The target is a DUF4176 domain-containing protein from Streptococcus. Its binding site spans exposed strand edges, neighbouring loops and a helical face rich in phenylalanine.

Target sequence: MAAASRQQLPVGSVVNISDEAANVVIIGQFPVVENDGDKGYYDFVGVTLPIGYDAKTLLFFNKEDINNVIFLGYIDAAFQSFLKEADSFEKETRLQKLKASQARREQDDL

Starting minibinder, 64 residues: VYRLPADSEGIFPDLGTLWAAKQQPNNPLARRVVELAEKIIAGESTPAEEAELRRLSREFVRSQ

Predicted structure:
């Protein structure tokens, strides 16, 4: 029943995440981010609803930050092809996976 | 949740951009984007290569 919510969620999925009252729509997967010289990745990037993309703020978070999957986005052959790329990325990357908390950078340096 | 301004220079192209570039093996711009992105993923990139990736990925996306 909830197989898609276990692993990868497609773009367009709506979730509720920790520390965010508004629901969030996923607009990208495996974003790479550099802040203060530390480079790493998150599982997802999203924007808050109902506004969506407002050219101001992007939210970066991981699967473990998701409390609920409210809506499952569109799954098609292109998404399934993208999942092969995601699998390769996770196996090959030397980038660290970053935490999406307020203490993110200071604690993730370990 | 980690919040960044949408115009932050610390945001690199996401995996979707890499995936799209890989679909175009005959496009020299796309090939360069893939080459640079794979160096970043392998932890082998220089700051100059990272700046080139940010610039070229924007060019690639605009050309789509």
């Amino acid at each position: 029943m909830a197989a898609a919510s276990r692993q990868q969620l497609p773009v367009g999925s709506v979730v509720n995440i920790s520390d965010e009252a508004a629901n969030v729509v996923i607009i990208g997967q495996f974003p790479v981010v550099e802040n203060d010289g530390d480079k790493g990745y998150y599982d997802f990037v999203g924007v808050t609803l109902p506004i969506g993309y407002d050219a101001k703020t992007l939210l970066f978070f991981n699967k473990e930050d998701i409390n609920n999957v409210i809506f499952l986005g569109y799954i098609d052959a292109a998404f399934q092809s993208f999942l092969k790329e995601a699998d390769s990325f996770e196996k090959e990357t030397r980038l660290q996976k970053l935490k999406a908390s307020q203490a993110r950078r200071e604690q993730d340096d370990l | 949740v980690y919040r960044l301004p949408a115009d932050s220079e610390g945001i690199f192209p996401d995996l979707g951009t890499l995936w799209a570039a890989k679909q175009q093996p005959n496009n020299p711009l796309a090939r360069r984007v893939v080459e640079l992105a794979e160096k970043i993923i392998a932890g082998e990139s220089t700051p100059a290569e990272e700046a080139e990736l940010r610039r070229l990925s924007r060019e690639f996306v605009r050309s789509q």

At the start, the binder's first strand pairs with the target's backbone at Leu58 and Phe60, and its second strand pairs at target Val32. The binder's first helix lays Leu15, Trp19 and Lys22 against the helical face, around target Phe82 and Glu85. All structures and binding outcomes here are computational estimates, and none has been measured. Each round mutates the best design so far, called the parent.

## Round 1

Should Y2I+L4A+G16S be avoided? Yes, predicted binding drops, and the parent stays. In the parent, Tyr2 hydrogen-bonds to target Asn35 and rests against Tyr42 and Phe60, Leu4 meets target Val33 and Phe60, and Gly16 grazes target Phe82. The variant cannot be placed reliably on the target, and the loss cannot be assigned to any one mutation.

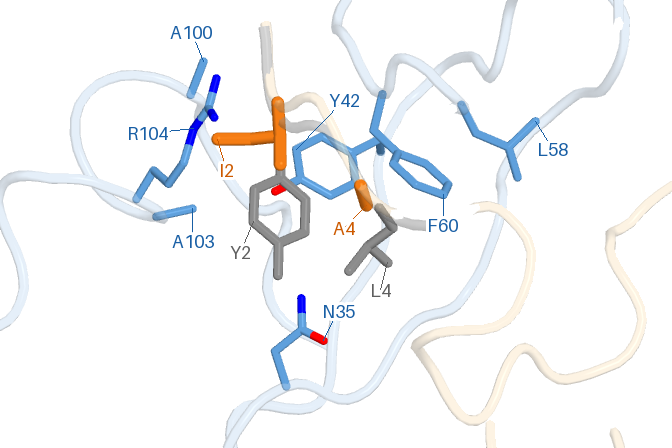
Y2I and L4A near target Asn35, Tyr42, Leu58 and Phe60, with old side chains gray, new ones orange and target residues blue. In every panel, a dashed line is a polar contact in that particular model; the description keeps to bonds found in a majority of the models.

## Round 2

I40V: keep or toss, binding-wise? Either, since predicted binding is essentially unaffected, so the parent stays. Ile40, in the binder's second helix, only brushes target Val32, Lys39 and Leu95. Valine, one carbon smaller, does the same.

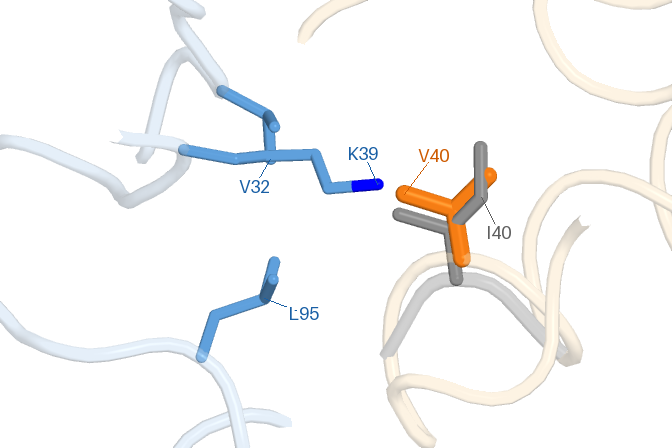
I40V beside target Val32, Lys39 and Leu95.

## Round 3

True or false: D14E weakens binding? False; predicted binding barely shifts, and the mutation is not retained. On the binder's second strand, Asp14 skims the target from Gly28 to Pro31. The longer glutamate settles against Gly28 and Pro31, but this closer contact brings no evident benefit.

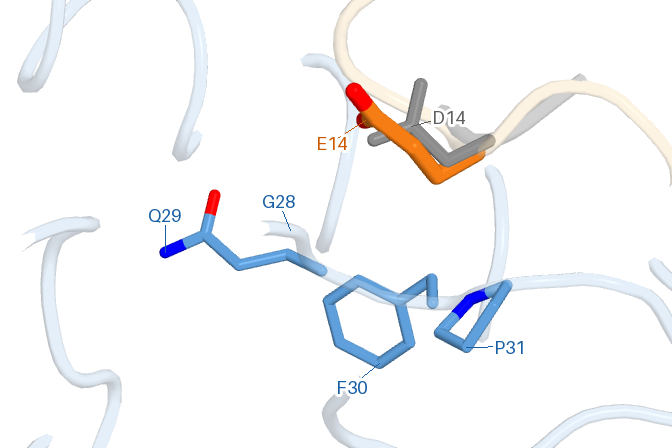
D14E beside target Gly28, Gln29, Phe30 and Pro31.

## Round 4

If the binder carried D14L+I41M+E50D, would its binding get stronger? No, it is predicted to stay about the same, and the parent stands. Leu14 gains contact with target Val32. Met41, in the second helix, keeps its backbone bonds and its contact with target Phe89 but no longer packs against Thr93. In the third helix, Asp50 behaves like glutamate, forming a salt bridge with target Lys39 while lying near the like-charged Glu34. Some packing by binder Tyr2 and Ala6 is also lost, so gains and losses may cancel.

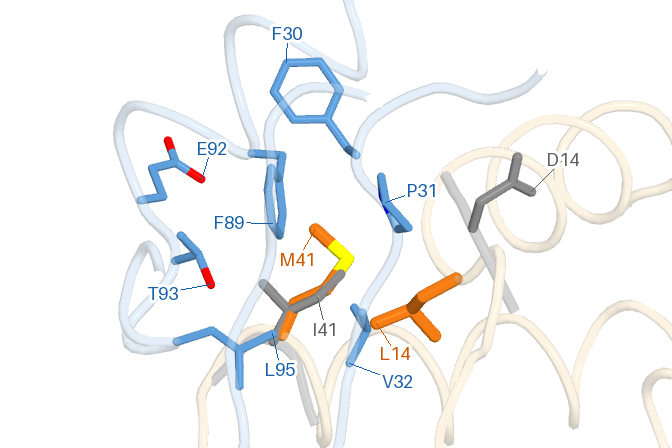
I41M and D14L with target residues including Val32, Phe89 and Thr93.

## Round 5

Is binding lost with P5D+L15F+I40L? Yes, predicted binding declines, and the set is dropped. The parent's Pro5 and Ile40 hardly reach the target, whereas Leu15 nestles among target Phe30, Phe82, Glu85, Ala86 and Phe89. Phenylalanine might crowd that pocket, but the variant has no dependable bound model and the mutations are not separated.

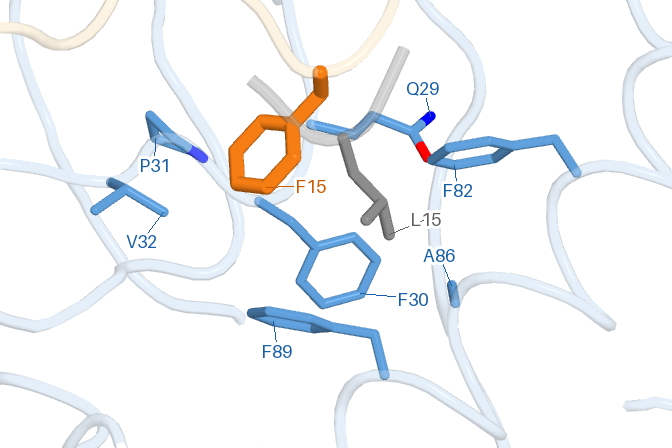
L15F among target residues including Phe30, Phe82, Ala86 and Phe89.

## Round 6

How does predicted affinity respond to F12R? It falls sharply, so Phe12 stays. This second-strand residue pairs its backbone with target Val32 and lays its ring against Val32 and Lys39. With arginine, no convincing complex emerges. The likely costs are lost aromatic packing and a positive charge placed beside the target's lysine.

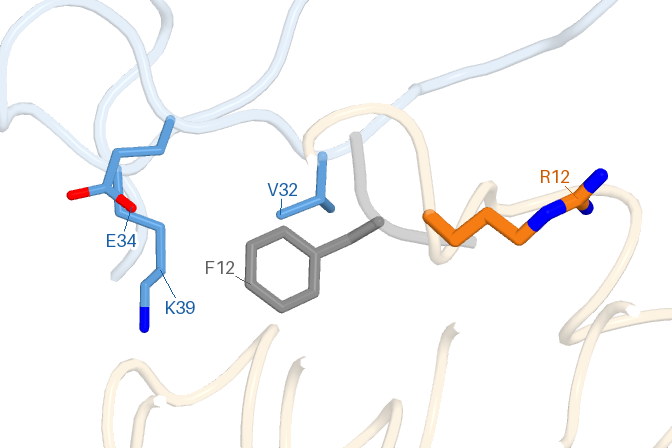
F12R near target Val32, Glu34 and Lys39.

## Round 7

Should L4F be avoided? Not necessarily; it is predicted to be neutral, and the parent is unchanged. Phenylalanine preserves this first-strand position's backbone bond to target Leu58 and its contacts with Val33 and Phe60. It also reaches target Asn35, to no apparent advantage.

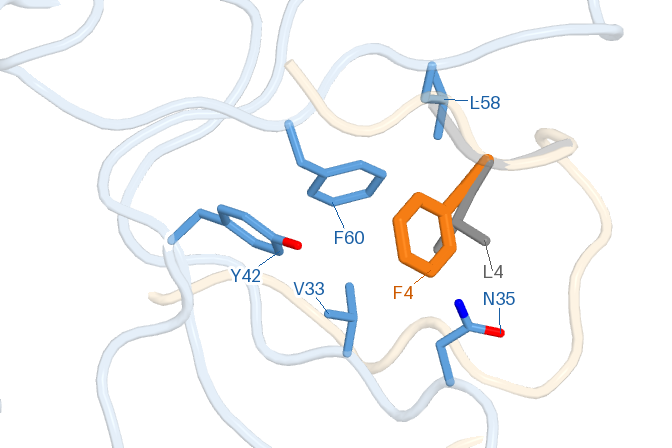
L4F with target Val33, Asn35, Tyr42, Leu58 and Phe60.

## Round 8

L15K: keep or toss? Toss; predicted binding worsens greatly, and the binder's placement becomes uncertain. Leu15 occupies the largely hydrophobic pocket lined by target Phe30, Phe82 and Phe89. Burying a charged amine there probably costs more than nearby target Glu85 can repay.

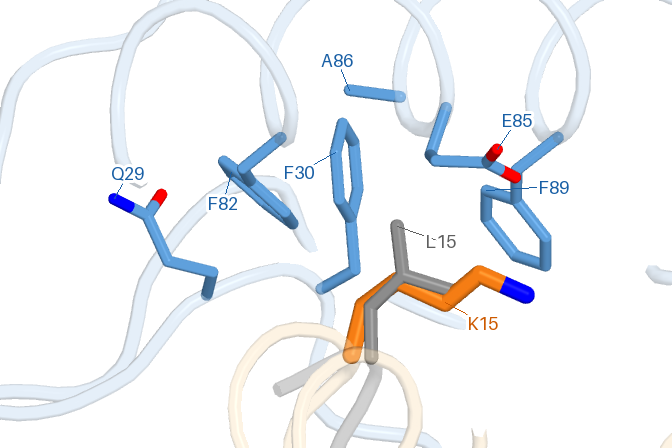
L15K among target residues including Phe30, Phe82, Glu85 and Phe89.

## Round 9

True or false: K22E makes this a weaker binder? True, it is predicted to be weaker, so Lys22 stays. From the binder's first helix, the lysine leans on target Glu85 and forms a salt bridge with it. The variant yields no trustworthy pose, but reversing the charge presumably turns that attraction into repulsion.

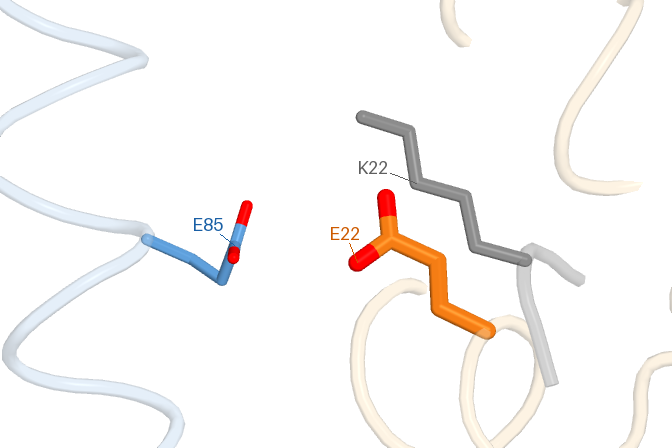
K22E beside target Glu85.

## Round 10

If the binder carried R3P+L4K+A6S, would it bind more strongly? No, it is expected to weaken instead, and the set is discarded. In the parent, Arg3 forms a salt bridge with target Glu20, Leu4 covers target Val33 and Phe60, and Ala6 tucks against target Tyr53, Ala55, Lys56 and Leu58. Proline cannot make that bridge and suits strands poorly, but without a reliable pose or a separate test it is only a suspect.

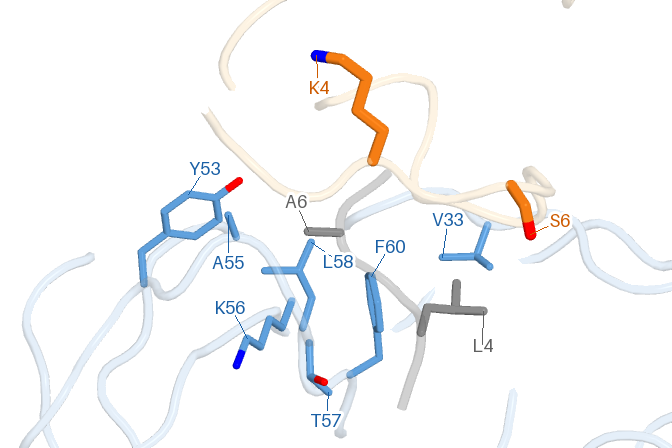
A6S and L4K, laid onto the parent's pose, near target Val33, Tyr53, Lys56, Leu58 and Phe60.

## Round 11

Is binding lost with L4A alone? No, predicted binding improves, and this variant becomes the parent. Ala4 keeps the backbone bond to target Leu58 and contact with Phe60, while giving up Val33. Elsewhere, binder Asp14 gains contact with target Gly28, and binder Arg3 loses target Thr57. These contacts do not explain the gain. The result does suggest that round 1 suffered from Y2I, G16S or the combination.

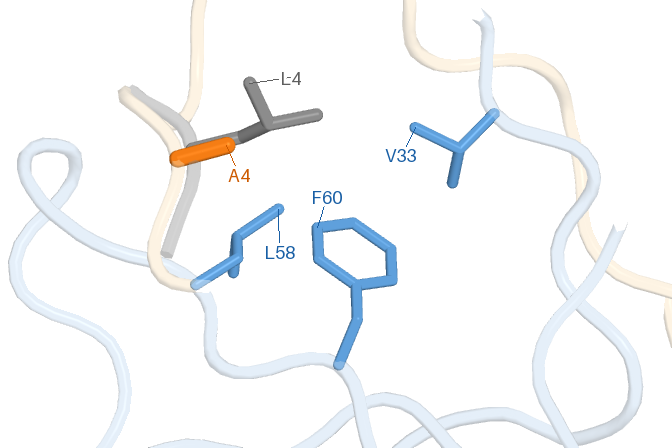
L4A beside target Val33, Leu58 and Phe60.

## Round 12

What happens to predicted affinity with P13F? It rises greatly, and the mutation joins the parent. Pro13, on the binder's second strand, makes no lasting target contact. Phe13 both packs against target Val32 and forms a backbone hydrogen bond with it. Proline lacks a backbone NH, so replacing it plausibly completes the strand pairing, though the shares of backbone and ring are unknown. Binder Phe12 also gains contact with target Val33 and Glu34, and binder Ile40 with target Lys39.

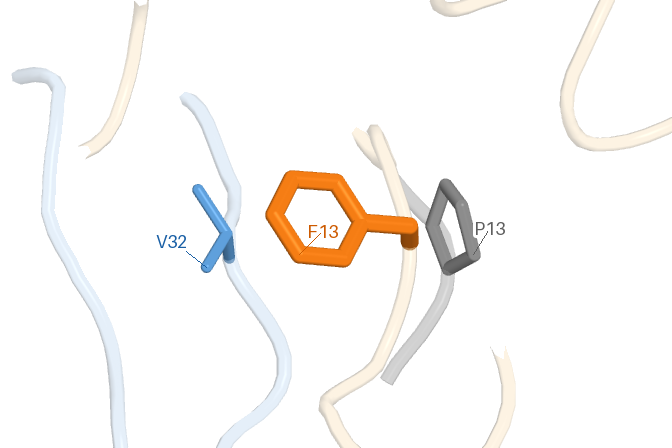
P13F beside target Val32.

## Round 13

Should R3K be avoided? Not necessarily; its predicted effect is neutral, and Arg3 stays. Lysine preserves the first strand's salt bridge with target Glu20, trading a hydrogen bond to the backbone of target Asp19 for contact with Thr57 and Leu59. Either positive side chain seems to serve.

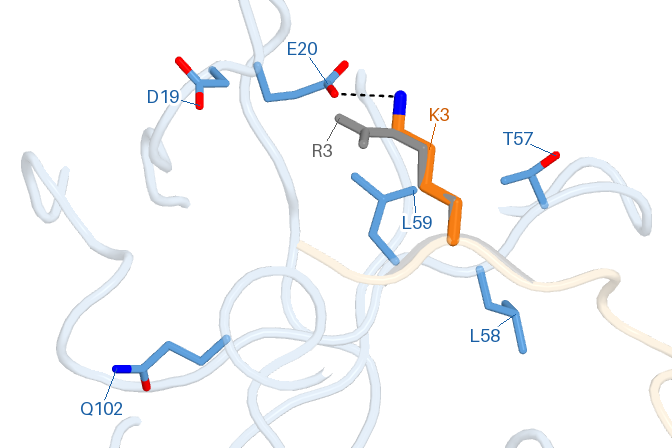
R3K with target residues including Asp19, Glu20, Thr57 and Leu59.

## Round 14

A4Y: keep or toss, as far as binding goes? Toss; modelled binding worsens. Like alanine, Tyr4 bonds to the backbone of target Leu58 and touches Phe60, while binder Arg3 regains target Thr57. The contacts leave the decline unexplained, although alanine also outperforms leucine here, hinting that hydrophobic bulk is unhelpful.

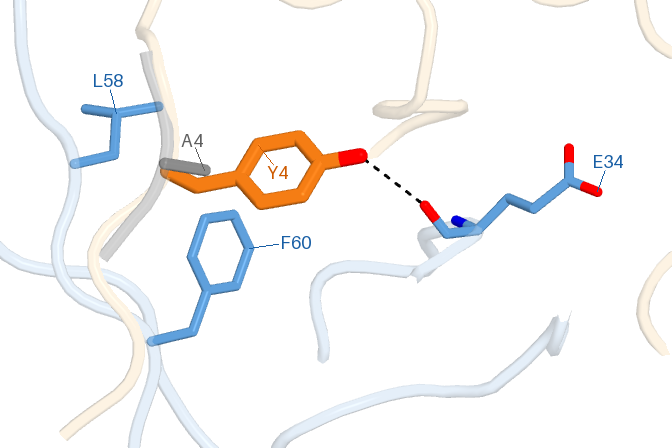
A4Y near target Glu34, Leu58 and Phe60.

## Round 15

True or false: A4K+A6V+G43L weakens the binder's hold? False, the predicted hold strengthens, and all three enter the parent. Lys4 reaches target Val33 and adds hydrogen bonds to Asn35 and the Glu34 backbone, as suits a long chain with a polar tip. In the binder's loops, Val6 adds target Thr57 to alanine's contacts, and Leu43 lies against target Arg94, which glycine scarcely reached. Some contacts go, including the packing of binder Tyr2 against target Phe60. No single mutation can be credited, but lysine at position 4, also present in round 10, is evidently acceptable in this setting.

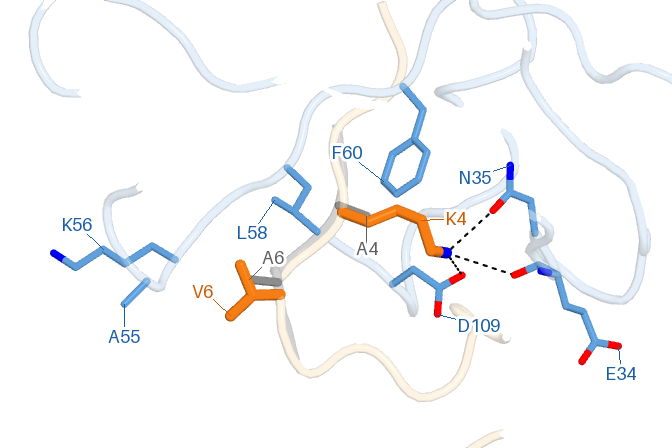
A6V and A4K with target residues including Glu34, Asn35, Lys56 and Leu58.

## Round 16

Would binding get stronger if the binder carried K4R+F12P+F13Y? No, it is predicted to weaken greatly, and the parent stands. Arg4 loses lysine's hydrogen bonds to target Glu34 and Asn35. Pro12 loses the backbone bond to target Val32, while Tyr13 keeps phenylalanine's contacts. Nearby, binder Gly10 and Ile11 let go of target Glu34 and Phe60, respectively. Proline disrupting the strand pairing is a plausible cause, though it is not tested alone.

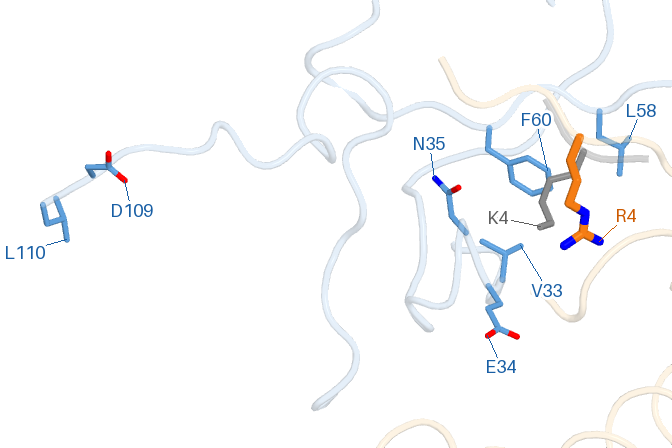
K4R with target residues including Val33, Glu34, Asn35 and Phe60.

## Round 17

Does I11Y cost any binding? Yes, computed binding declines, so Ile11 stays. This binder loop residue touches target Phe60, and tyrosine extends the contact to Pro31 and Leu58. Meanwhile, binder Tyr2 loses target Gln102, and binder Arg3 loses target Leu59. The larger ring may nudge the first strand out of its best fit.

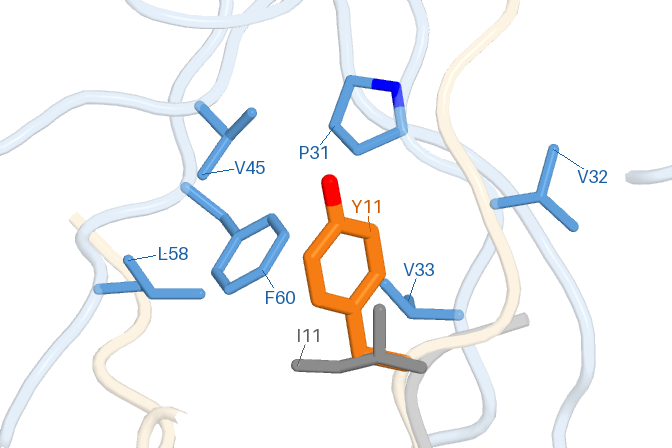
I11Y among target residues including Pro31, Leu58 and Phe60.

## Round 18

What does F12Y do to predicted affinity? It holds steady, and the parent keeps Phe12. Tyrosine preserves the backbone bond to target Val32 and the packing along Val32, Val33 and Glu34. It adds a hydrogen bond to Glu34 without clear gain, perhaps because water competes for the same groups.

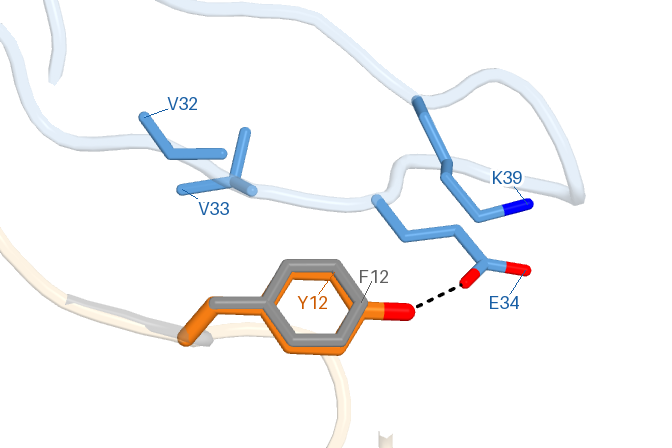
F12Y beside target Val32, Val33, Glu34 and Lys39.

## Round 19

Should Y2R+F12Y+L15S be avoided? Yes, predicted binding drops, and the parent is retained. Arg2 keeps contact with target Asn35 and Tyr42 and replaces a hydrogen bond to Glu106 with a salt bridge. Tyr12, neutral alone, keeps its strand pairing. Ser15 still touches target Phe30 and Phe82 but loses Glu85, Ala86, Phe89 and the backbone bond to Phe30. An underfilled hydrophobic pocket is the likely problem, although Y2R may contribute.

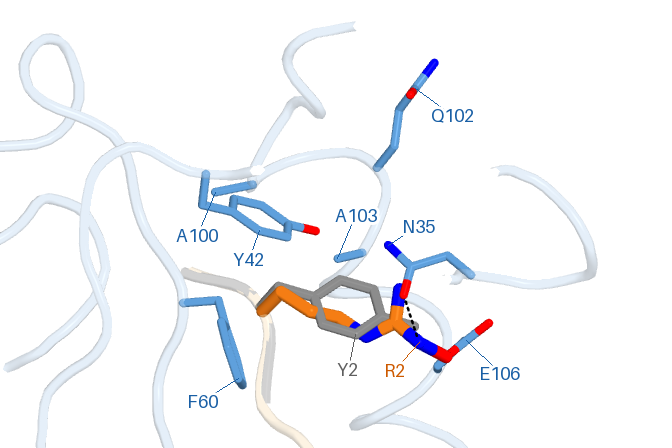
Y2R with target residues including Asn35, Tyr42, Ala103 and Glu106.

## What does this target want from a binder?

The best design is the parent from round 15. It carries L4K+A6V+P13F+G43L relative to the start and is predicted to bind far better, with a confidently modelled interface.

Final sequence: VYRKPVDSEGIFFDLGTLWAAKQQPNNPLARRVVELAEKIIALESTPAEEAELRRLSREFVRSQ

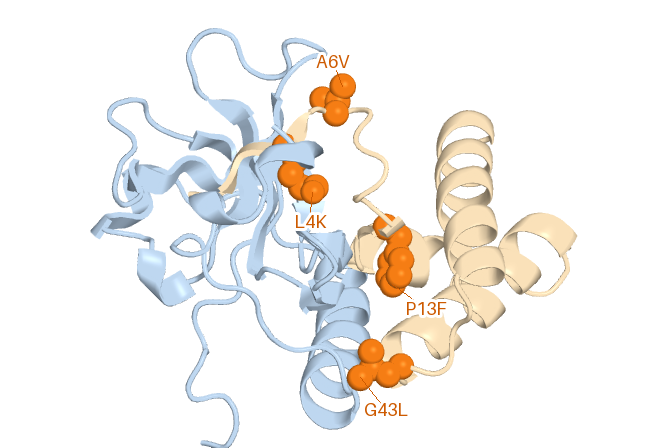
The whole final complex, with the target pale blue, the binder pale orange and side chains that differ from the start as orange spheres.

The predictions favor a binder that pairs with both target strand edges: binder positions 2, 4 and 6 with target Phe60, Leu58 and Lys56, and binder positions 12 and 13 with target Val32. Phenylalanine in place of proline at 13 gives the largest single-mutation gain. Position 12 does well with either phenylalanine or tyrosine.

On the helical face, they favor leucine at binder position 15, filling the pocket of target Phe30, Phe82 and Phe89, and lysine at 22, facing target Glu85. Binder Trp19 also lies on this face but is never varied. Position 3 accepts arginine or lysine opposite target Glu20. At position 4, alanine fares better than leucine or tyrosine, and lysine does well in company with Val6 and Leu43. Conservative changes at 14 and 40 matter little.

The predictions argue against positive charge at binder positions 12 and 15, negative charge at 22, and tyrosine at 4 or 11. Less certainly, because the evidence comes from combined mutations, they also disfavor proline at 3 or 12 and phenylalanine or serine at 15. Extra contacts alone are a poor guide, since several variants add them without improving predicted binding.